Reading a Charged Surface: Antibody Variants Against CutA

Let me begin with the surface itself. The antibody covered a patch built mostly from two helices and the short loop that follows one of them. Lysines and arginines dominated it, so it was strongly positive, but a few greasy side chains lay among the charges, along with an occasional acid. The protein is the divalent-cation tolerance protein CutA, a small protein found widely across life. No measured affinities stand behind anything I say about binding: structures and outcomes alike were computed. Here are the sequences, with residues numbered straight along each chain as shown.

Target, CutA: MKNIIIFITTGSKKEAEVIARDLVGKRLAACVSILPSVESVYTWKGRIQASKECLLIAKTEDRLFLKVEKAVKRLHSYECPEIVAFQLSKGSADYMRWIKESTGD

Starting antibody, heavy and light variable domains: VH: QVQLVQSGAELKKPGSSVKVSCKASGYLNETDVFNWVKQAPGQGLEWIGRILVALGNVHYNQDFKDKATLTVDKSTNTAYMELSSLRSEDTAVYYCARDNDDYFDDWGQGTLVTVSS VL: DIQMTQSPSTLSASVGDRVTITCKASENIDDDLSWYQQKPGKAPKLLIYGASSLFTGVPSRFSGSGSGTDFTLTISSLQPDDFATYYCGQFHQKPHTFGQGTKVEVK

Predicted structure:
């Protein structure tokens, strides 16, 4: 029914690549784009921190979110990884169909 | 399918350390995980931790994070567990097991570690 | 940590008996539960995964049921090869935890 994109942050490109291949291979995502260099800025224990990370953008169906989360957590080095979804309110019909055809059984 | 072969039994003195190996036959998927499980004599199963082969990511049971160190050698498909500062309560059979979507479908034969003075 | 409680601890049975072993989780684990068989001096062997899915090569007399917190392993007609210790294990969250075990022994 609905398509989503899922943002997943990893500590390294190698980790991002392993997770991306796993999600696509299991048909849990139609495509995973990897942004190889992201700087994350946040507060930890009262101090501002900055970290170099990678961002995965997974394109999939809404109904698969929990399966994606489980697969990512199995492989991810962080105890609480960033796994957040955005609903695709619009998309080209051919692309949106391709997502559904490329995911699930 | 995948056969896991562990190193042989060890007799150790208190305060020493031991390194147990677990070698997988054939090639592993990059998402394969080695798990380690303790079974003290006459007791049940206790999960120690796991290591993801491709990345070396380790997750420990908190009860073992100061006892066990997990490593992997990707070139030989061999996982290692080092137990430090051995005490009598560390006497157990230690198993490695392959993880397939968080269930242990392949197990090594076990390695008996005996700690006695 | 999720505590897994098996019952009974020991079960005496005869060949042909229907055997039922239960496993209770201290919190919801969905269907993320597996059952293992272990014989003395041997590694555990996977029987059931996902609470109810029979692992390849395991005889159909073994079955699993349940979800959430209450799970059951059933052996419909006990065979001589089935005298062993059985463990449930949860893989819903880390640390992974096991029940204390159920020994099925000759009556």
């Amino acid at each position: 029914m609905k398509n989503i994109i899922i943002f997943i942050t990893t500590g390294s490109k190698k980790e991002a690549e392993v997770i991306a291949r796993d999600l696509v291979g299991k048909r849990l995502a139609a495509c995973v784009s990897i942004l190889p260099s992201v700087e994350s800025v946040y507060t930890w224990k009262g101090r501002i921190q900055a970290s170099k990370e990678c961002l995965l953008i997974a394109k999939t169906e809404d109904r698969l979110f929990l399966k994606v989360e489980k697969a990512v957590k199995r492989l991810h080095s962080y105890e609480c990884p960033e796994i957040v979804a955005f609903q695709l309110s619009k998309g080209s019909a051919d692309y949106m169909r391709w997502i559904k055809e490329s995911t699930g059984d | 399918q995948v056969q896991l072969v562990q190193s042989g039994a060890e007799l150790k003195k208190p305060g020493s350390s031991v390194k147990v190996s677990c070698k997988a036959s054939g090639y592993l998927n990059e998402t394969d995980v080695f798990n380690w499980v303790k079974q003290a004599p006459g007791q049940g199963l206790e999960w120690i931790g796991r290591i993801l082969v491709a990345l070396g990511n380790v997750h420990y049971n908190q009860d073992f994070k100061d006892k066990a160190t997990l490593t992997v050698d990707k070139s030989t498909n061999t996982a290692y567990m080092e137990l430090s500062s051995l005490r009598s309560e560390d006497t157990a059979v230690y198993y490695c097991a392959r993880d397939n979507d968080d269930y242990f479908d392949d197990w090594g034969q076990g390695t008996l570690v005996t700690v006695s003075s | 940590d999720i505590q897994m409680t098996q019952s009974p601890s020991t079960l005496s049975a005869s060949v042909g008996d229907r055997v039922t072993i239960t496993c209770k989780a201290s919190e919801n684990i969905d269907d993320d539960l597996s059952w293992y068989q272990q014989k003395p001096g041997k590694a555990p062997k996977l029987l059931i995964y996902g609470a109810s899915s029979l692992f390849t090569g395991v005889p159909s007399r073994f079955s699993g049921s349940g979800s959430g917190t209450d799970f059951t392993l059933t052996i419909s007609s006990l065979q001589p090869d089935d005298f062993a210790t059985y463990y449930c294990g949860q893989f819903h969250q880390k640390p992974h935890t096991f029940g204390q075990g159920t020994k099925v022994e000759v009556k």

On the target, the helices offered K14, E15, V18, R21, D22, K26, L66, E69, K70, K73, R74 and L75, and the loop added H76 and S77. In the starting model the heavy chain did most of the work. In CDR-H1, E30 formed a salt bridge with target R21, and T31 packed against D22 and L75. In CDR-H2, L52 sat on L75, L55 covered K14, E15 and V18, and N57 reached the backbone of L75. In CDR-H3, D99 paired with R74 and D101 with K26. The light chain contributed D32, in CDR-L1, paired with K70. I will call the running best the parent sequence. You may like to guess each outcome as the changes are named.

1. Consequence of heavy V33→T, L55→Q, D99→S and D101→Y: strongly weakened binding, as predicted. The parent sequence stayed. The model no longer placed the antibody with confidence, so there were no new contacts to read. Before the changes, L55 in CDR-H2 covered K14, E15 and V18, while D99 and D101 in CDR-H3 held R74 and K26 through salt bridges. The likely reason is that two negative charges facing a positive surface were lost together, though the variant cannot say which change mattered most.

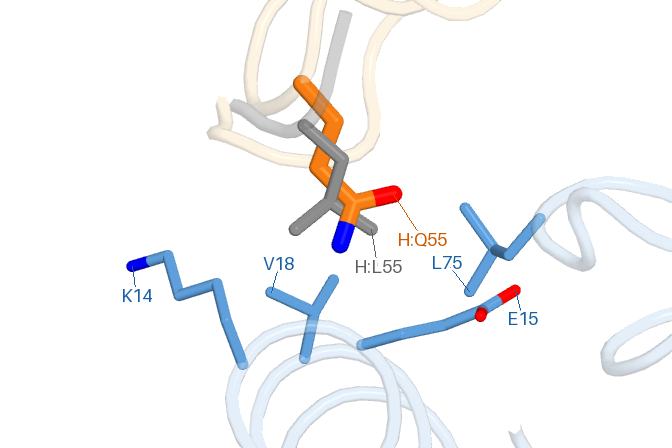
Heavy L55→Q in close-up, with the old side chain gray, the new one orange, and target residues K14, E15, V18 and L75 blue. Each close-up shows one of several predicted models, with close polar atoms joined by dashes; the text counts only contacts that most of the models share.

2. Introduced into the parent sequence, heavy E30→N, D99→Y and N100→D with light D32→Y produced a large loss in predicted binding. Nothing was carried forward. Again the modelled complex lost its definition. Three acids had gone: E30, which paired with R21; D99, which paired with R74; and light D32, which paired with K70. The new acid at heavy 100, a position that had only grazed R74, evidently did not make up for them. Fewer negative charges against so basic a surface is a plausible cause, shared among the changes.

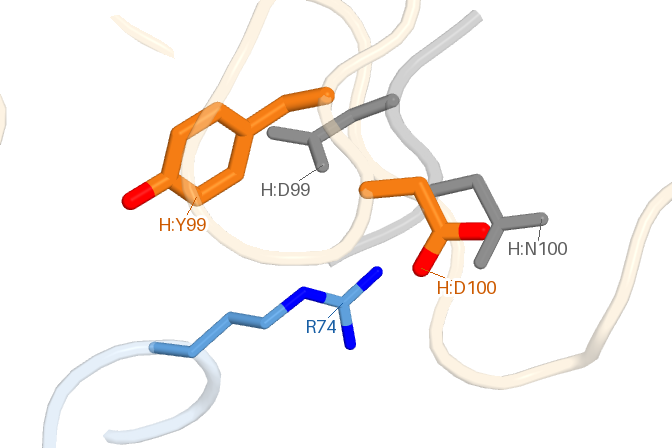
Heavy D99→Y and N100→D in close-up, with target residue R74.

3. By the model's reckoning, the heavy T31→I, D101→N variant was as good a binder as the parent sequence, which was kept. In CDR-H1, I31 still packed on D22 and L75, and its backbone still hydrogen-bonded to R74. In CDR-H3, N101 replaced the salt bridge to K26 with a hydrogen bond, and neighboring D102 picked up packing on K70. The preserved contacts probably explain the even result: a polar side chain at 101 could still engage the lysine without a charge.

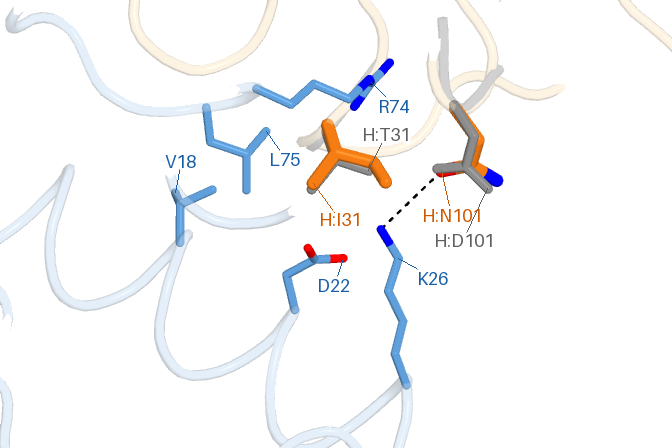
Heavy T31→I and D101→N in close-up, with target residues V18, D22, K26, R74 and L75.

4. Consequence of heavy R50→K, H59→Y, D101→W and D102→R: strongly weakened binding in the prediction. The parent sequence stayed. No trustworthy arrangement of the two proteins emerged. In the parent, R50 in CDR-H2 packed on R74 and hydrogen-bonded to its backbone, D101 paired with K26, and D102 packed on R74. The variant removed two acids from CDR-H3 and put an arginine in place of one. Repulsion from the basic surface is a reasonable suspicion, but the four changes were never separated.

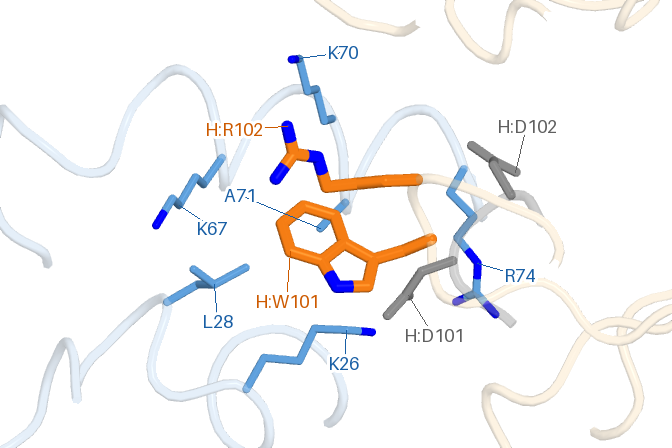
Heavy D101→W and D102→R in close-up, with target residues K26, L28, K67, K70, A71 and R74.

5. Introduced into the parent sequence, heavy L52→Y and N100→L produced a large loss in predicted binding, and neither was kept. L52 sits in CDR-H2 and had packed on target L75; N100, in CDR-H3, had only brushed R74. After the changes the model gave no dependable placement. Tyrosine is bulkier than leucine and carries a polar hydroxyl, so it may have suited the spot against L75 poorly. The leucine at 100 could also have contributed.

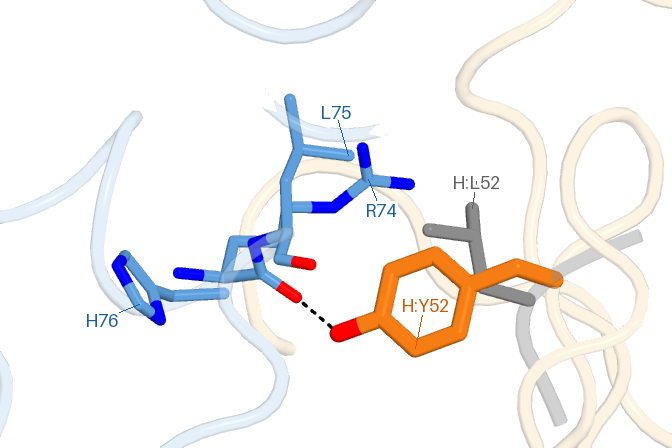
Heavy L52→Y in close-up, with target residues R74, L75 and H76.

6. By the model's reckoning, the variant with heavy V33→E, A54→Y, H59→A and D101→W was as good a binder as the parent sequence, which remained in place. The contacts, however, were reshuffled. E33 formed a salt bridge with R74, while D99 lost its own. Y54 packed on K14 and V18, and its backbone hydrogen-bonded to K14. W101 packed on K26 in place of the salt bridge, D102 paired with K70, R50 came away from R74, and A59 made no steady contact. Gains and losses probably offset one another.

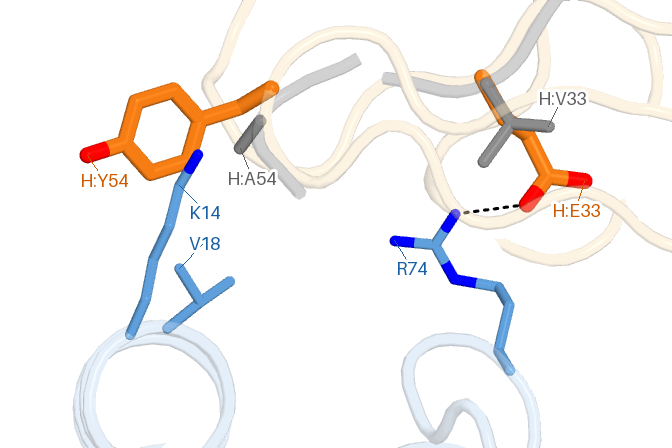
Heavy A54→Y and V33→E in close-up, with target residues K14, V18 and R74.

7. Consequence of heavy L52→K and D101→V: strongly weakened binding, by prediction. The parent sequence was retained. Position 52 had been a greasy contact on L75, and 101 an acid paired with K26. The variant put a positive charge at the first and removed a negative one from the second, and the model could no longer settle on a complex. Both moves run against the character of this surface, which is the likeliest reading, although their shares are unknown.

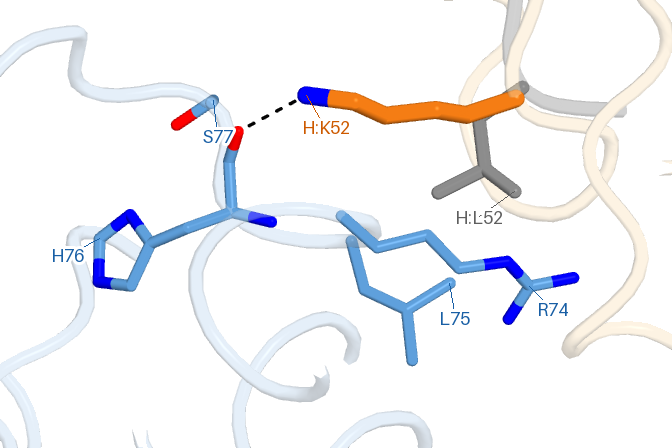
Heavy L52→K in close-up, with target residues R74, L75, H76 and S77.

8. Introduced into the parent sequence, heavy T31→S and A54→V produced no net change in predicted binding, so neither was carried forward. S31 kept the packing on D22 and L75 and the backbone hydrogen bond to R74, and added a hydrogen bond to D22. V54, in CDR-H2, went from grazing K14 to a backbone hydrogen bond with it. These were small side chains exchanged for small side chains, which probably left the interface much as it was.

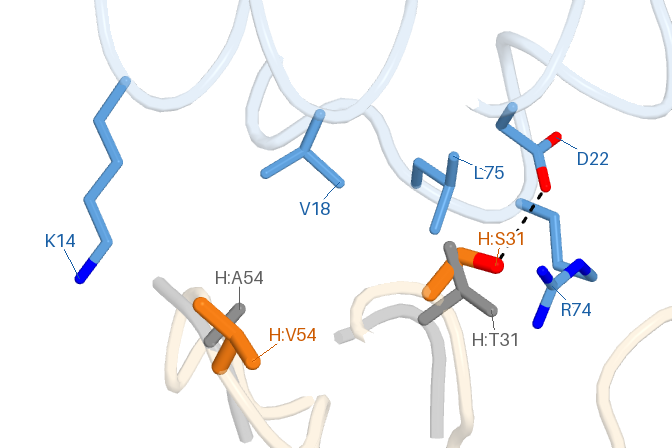
Heavy T31→S and A54→V in close-up, with target residues K14, V18, D22, R74 and L75.

9. By the model's reckoning, the heavy N29→S, E30→D, T31→S, D101→S variant was as good a binder as the parent sequence, which stayed. D30 still packed on V18 but lost the salt bridge to R21, perhaps because aspartate is shorter than glutamate. S31 again hydrogen-bonded to D22. S101 only grazed K26 and R74, yet neighboring N100 gained hydrogen bonds to K26, which may have compensated. Position 29 touched nothing steadily before or after.

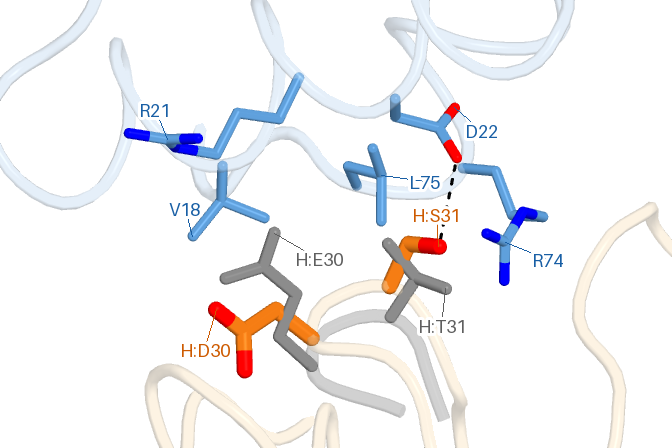
Heavy T31→S and E30→D in close-up, with target residues V18, R21, D22, R74 and L75.

10. Consequence of heavy E30→D and D101→T: strongly weakened binding, according to the prediction. The parent sequence stayed. E30 had paired with R21 and D101 with K26, and the new complex could not be placed reliably. This one is puzzling. The same E30→D had just been tolerated in other company, and serine at 101 with it. The contacts do not explain why threonine in this pairing fared so differently.

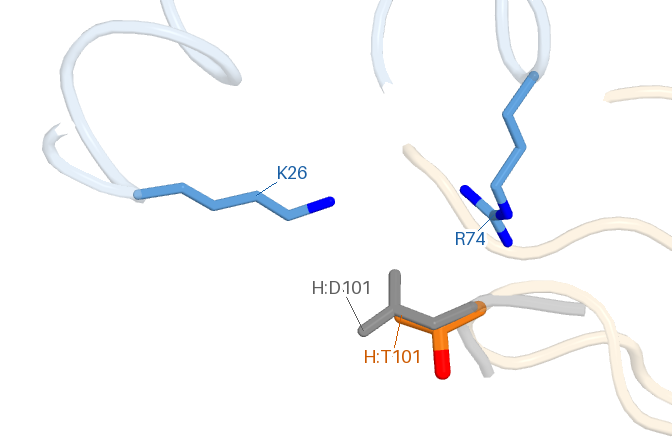
Heavy D101→T in close-up, with target residues K26 and R74.

11. Introduced into the parent sequence, heavy R50→F, L52→A and L55→A with light D32→N produced a large loss in predicted binding, and none was kept. In CDR-H2, L52 had covered L75, L55 had covered K14, E15 and V18, and R50 had held R74. Light D32 had paired with K70. No well-defined complex remained. Trimming both leucines to alanine removed much greasy surface, a likely contributor, but the lost charges were changed at the same time.

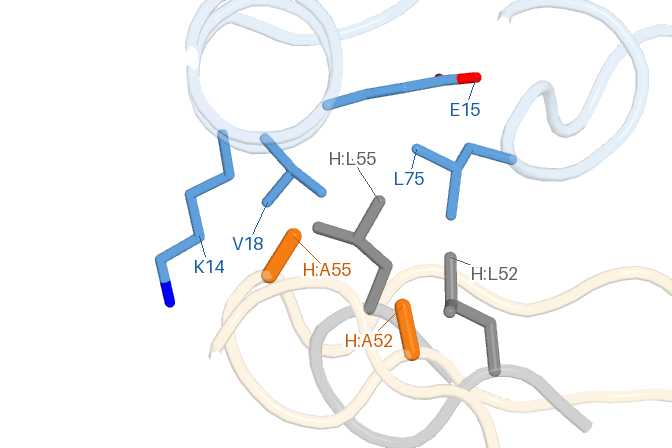
Heavy L55→A and L52→A in close-up, with target residues K14, E15, V18 and L75.

12. By the model's reckoning, the light F91→D, K94→T variant was a stronger binder than the parent sequence, and both changes were carried forward. Both lie in CDR-L3. F91 had made no steady contact; D91 formed a salt bridge with K70, packed on it, and hydrogen-bonded to it through its backbone. K94 had grazed K73, and T94 touched nothing steadily. Adding a negative charge and removing a positive one both suit a basic surface, so either may have helped. R50 gave up its hydrogen bond to the R74 backbone without erasing the gain.

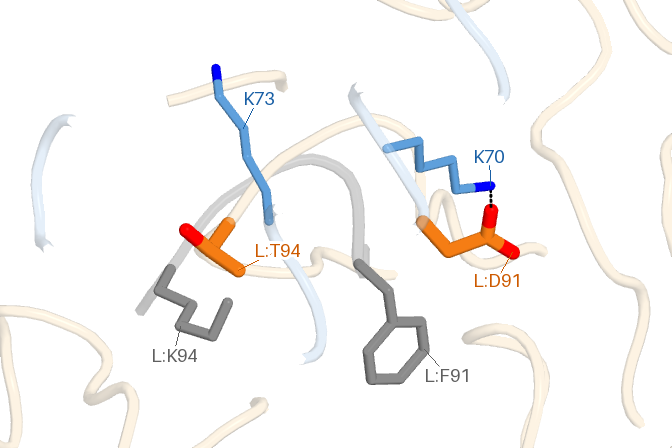
Light F91→D and K94→T in close-up, with target residues K70 and K73.

13. Consequence of heavy L52→I and light D30→Y: strengthened binding, as predicted. Both joined the parent sequence. I52 kept the packing on L75, one greasy side chain standing in for another. In CDR-L1, D30 had barely met target L66, whereas Y30 packed on it. An aromatic ring against a leucine is a sensible match and may account for the gain. Heavy A54 also acquired a backbone hydrogen bond to K14, so the credit remains shared.

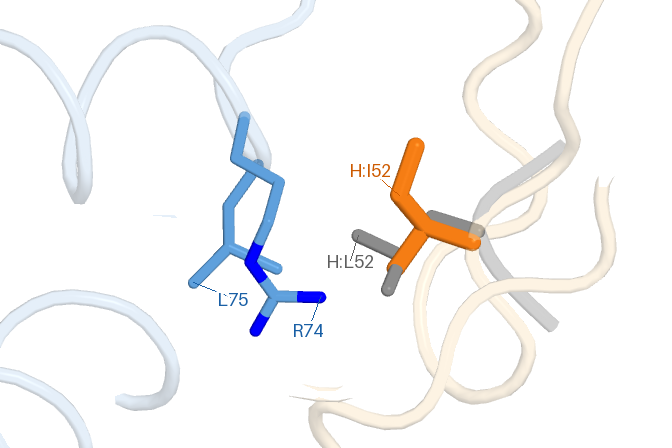
Heavy L52→I in close-up, with target residues R74 and L75.

14. Introduced into the parent sequence, heavy T31→R and light D91→Y produced a loss in predicted binding, and the parent sequence was kept. R31 found a salt bridge with D22 and kept its backbone bond to R74, but no longer packed on L75. Y91 packed on K70 without the salt bridge D91 had made, and heavy D102 lost its packing there too. Losing the acid opposite K70 is a likely part of the cost; the arginine may be another.

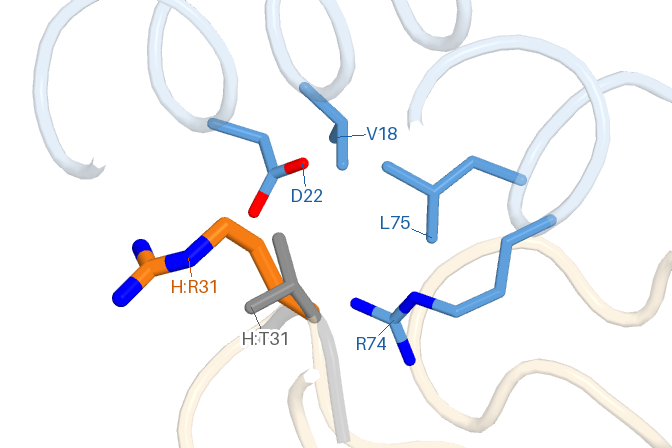
Heavy T31→R in close-up, with target residues V18, D22, R74 and L75.

15. By the model's reckoning, the heavy A54→D, light D32→Y variant was a weaker binder than the parent sequence, which stayed. D54 gained a salt bridge with K14 and kept its backbone hydrogen bond. Y32 still packed on K70 but lost its salt bridge, while heavy D102 formed one with the same lysine. N100 lost backbone hydrogen bonds to K26 and R74. Those losses may have outweighed the new charge pairs.

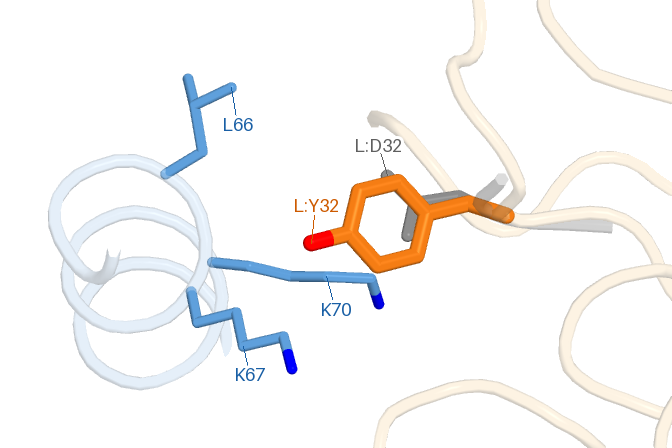
Light D32→Y in close-up, with target residues L66, K67 and K70.

16. Consequence of heavy R50→N and light D32→N: weakened binding, in the model's estimate. The parent sequence stayed. R50 had packed on R74, and the shorter N50 made no steady contact. Light N32 kept its packing on K70 but had a hydrogen bond where D32 had a salt bridge. Lost reach at one site and lost charge at the other both fit the result, and the variant does not separate them.

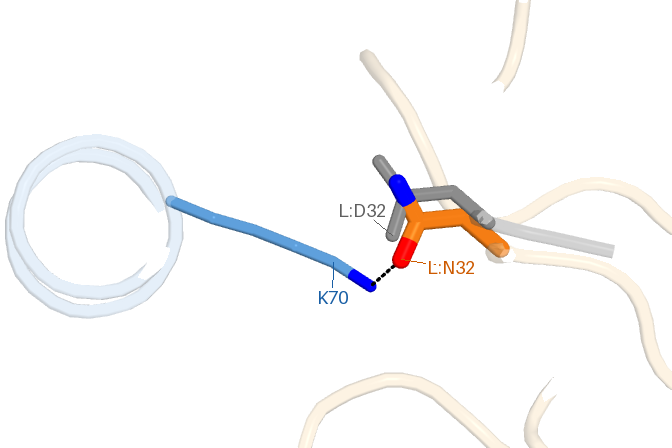
Light D32→N in close-up, with target residue K70.

17. Introduced into the parent sequence, heavy T31→S and V33→A with light F55→Y and H92→R produced a gain in predicted binding, and all four were carried forward. S31 added a hydrogen bond to D22, and A33 grazed R74 just as V33 had. Light Y55, in CDR-L2, touched nothing steadily, like the phenylalanine before it. In CDR-L3, H92 had been idle, while R92 formed a salt bridge with E69. That arginine met one of the patch's few acids, a plausible source of the gain, though not an isolated one.

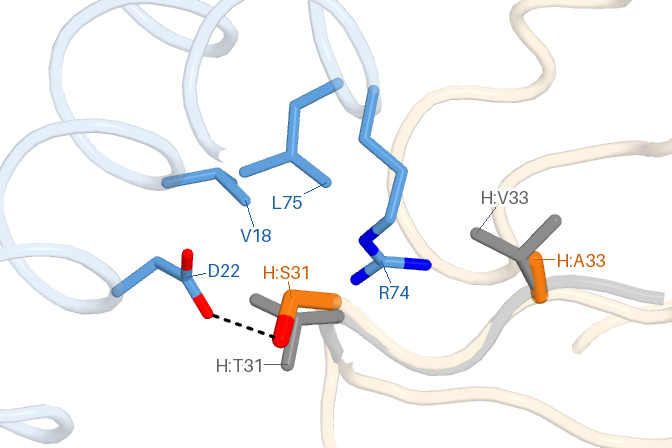
Heavy T31→S and V33→A in close-up, with target residues V18, D22, R74 and L75.

18. By the model's reckoning, the heavy R50→H, H59→D variant was a weaker binder than the parent sequence, which was kept. Both positions are in CDR-H2. R50 had packed on R74, and H50 only grazed it. H59 had packed on R74 and hydrogen-bonded to the backbone of H76, and D59 made no steady contact. The lost contacts probably explain the result, and they show that an added acid helps only where it meets a partner.

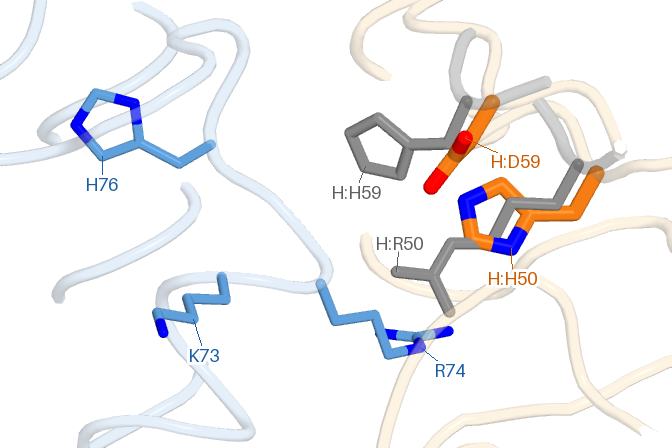
Heavy R50→H and H59→D in close-up, with target residues K73, R74 and H76.

The overall best was therefore the parent sequence from variant 17, predicted to bind far better than the starting antibody. It carried heavy T31→S, V33→A and L52→I, and light D30→Y, F55→Y, F91→D, H92→R and K94→T.

Final antibody, heavy and light variable domains: VH: QVQLVQSGAELKKPGSSVKVSCKASGYLNESDAFNWVKQAPGQGLEWIGRIIVALGNVHYNQDFKDKATLTVDKSTNTAYMELSSLRSEDTAVYYCARDNDDYFDDWGQGTLVTVSS VL: DIQMTQSPSTLSASVGDRVTITCKASENIYDDLSWYQQKPGKAPKLLIYGASSLYTGVPSRFSGSGSGTDFTLTISSLQPDDFATYYCGQDRQTPHTFGQGTKVEVK

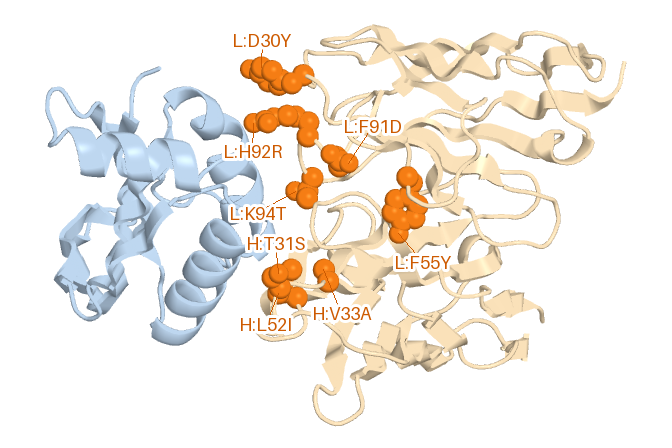
The whole final complex, with the target pale blue, the antibody pale orange, and the side chains that differ from the start shown as orange spheres.

So what does this target want from a binder? The predictions favor acids placed where they meet its lysines and arginines. Light D91 and D32 both faced K70, and every variant that replaced either acid fared worse, always alongside other changes. Heavy D99, facing R74, also looked worth keeping. Heavy D101 was more forgiving: asparagine, serine and tryptophan each appeared in a variant that held level, though tryptophan also appeared in one that failed badly.

Between the charges, the predictions favor greasy side chains. Heavy 52 accepted isoleucine over L75, while tyrosine, lysine and alanine all came with large losses. Heavy L55, over K14, E15 and V18, looked best left greasy and full-sized, and light Y30 suited L66. Heavy 31 took serine or isoleucine comfortably, and arginine less so. Heavy R50 is the exception to the charge rule: positive itself, it still packed on R74, and none of its four replacements came with a gain.

What to avoid, then, is adding positive charge without an acid to receive it, putting polar or charged groups over L75, and trusting a new salt bridge to repay contacts lost elsewhere. Light R92 shows the useful exception, an arginine set against E69. Most changes traveled in company, so treat these as leanings of the predictions, to be tested one position at a time.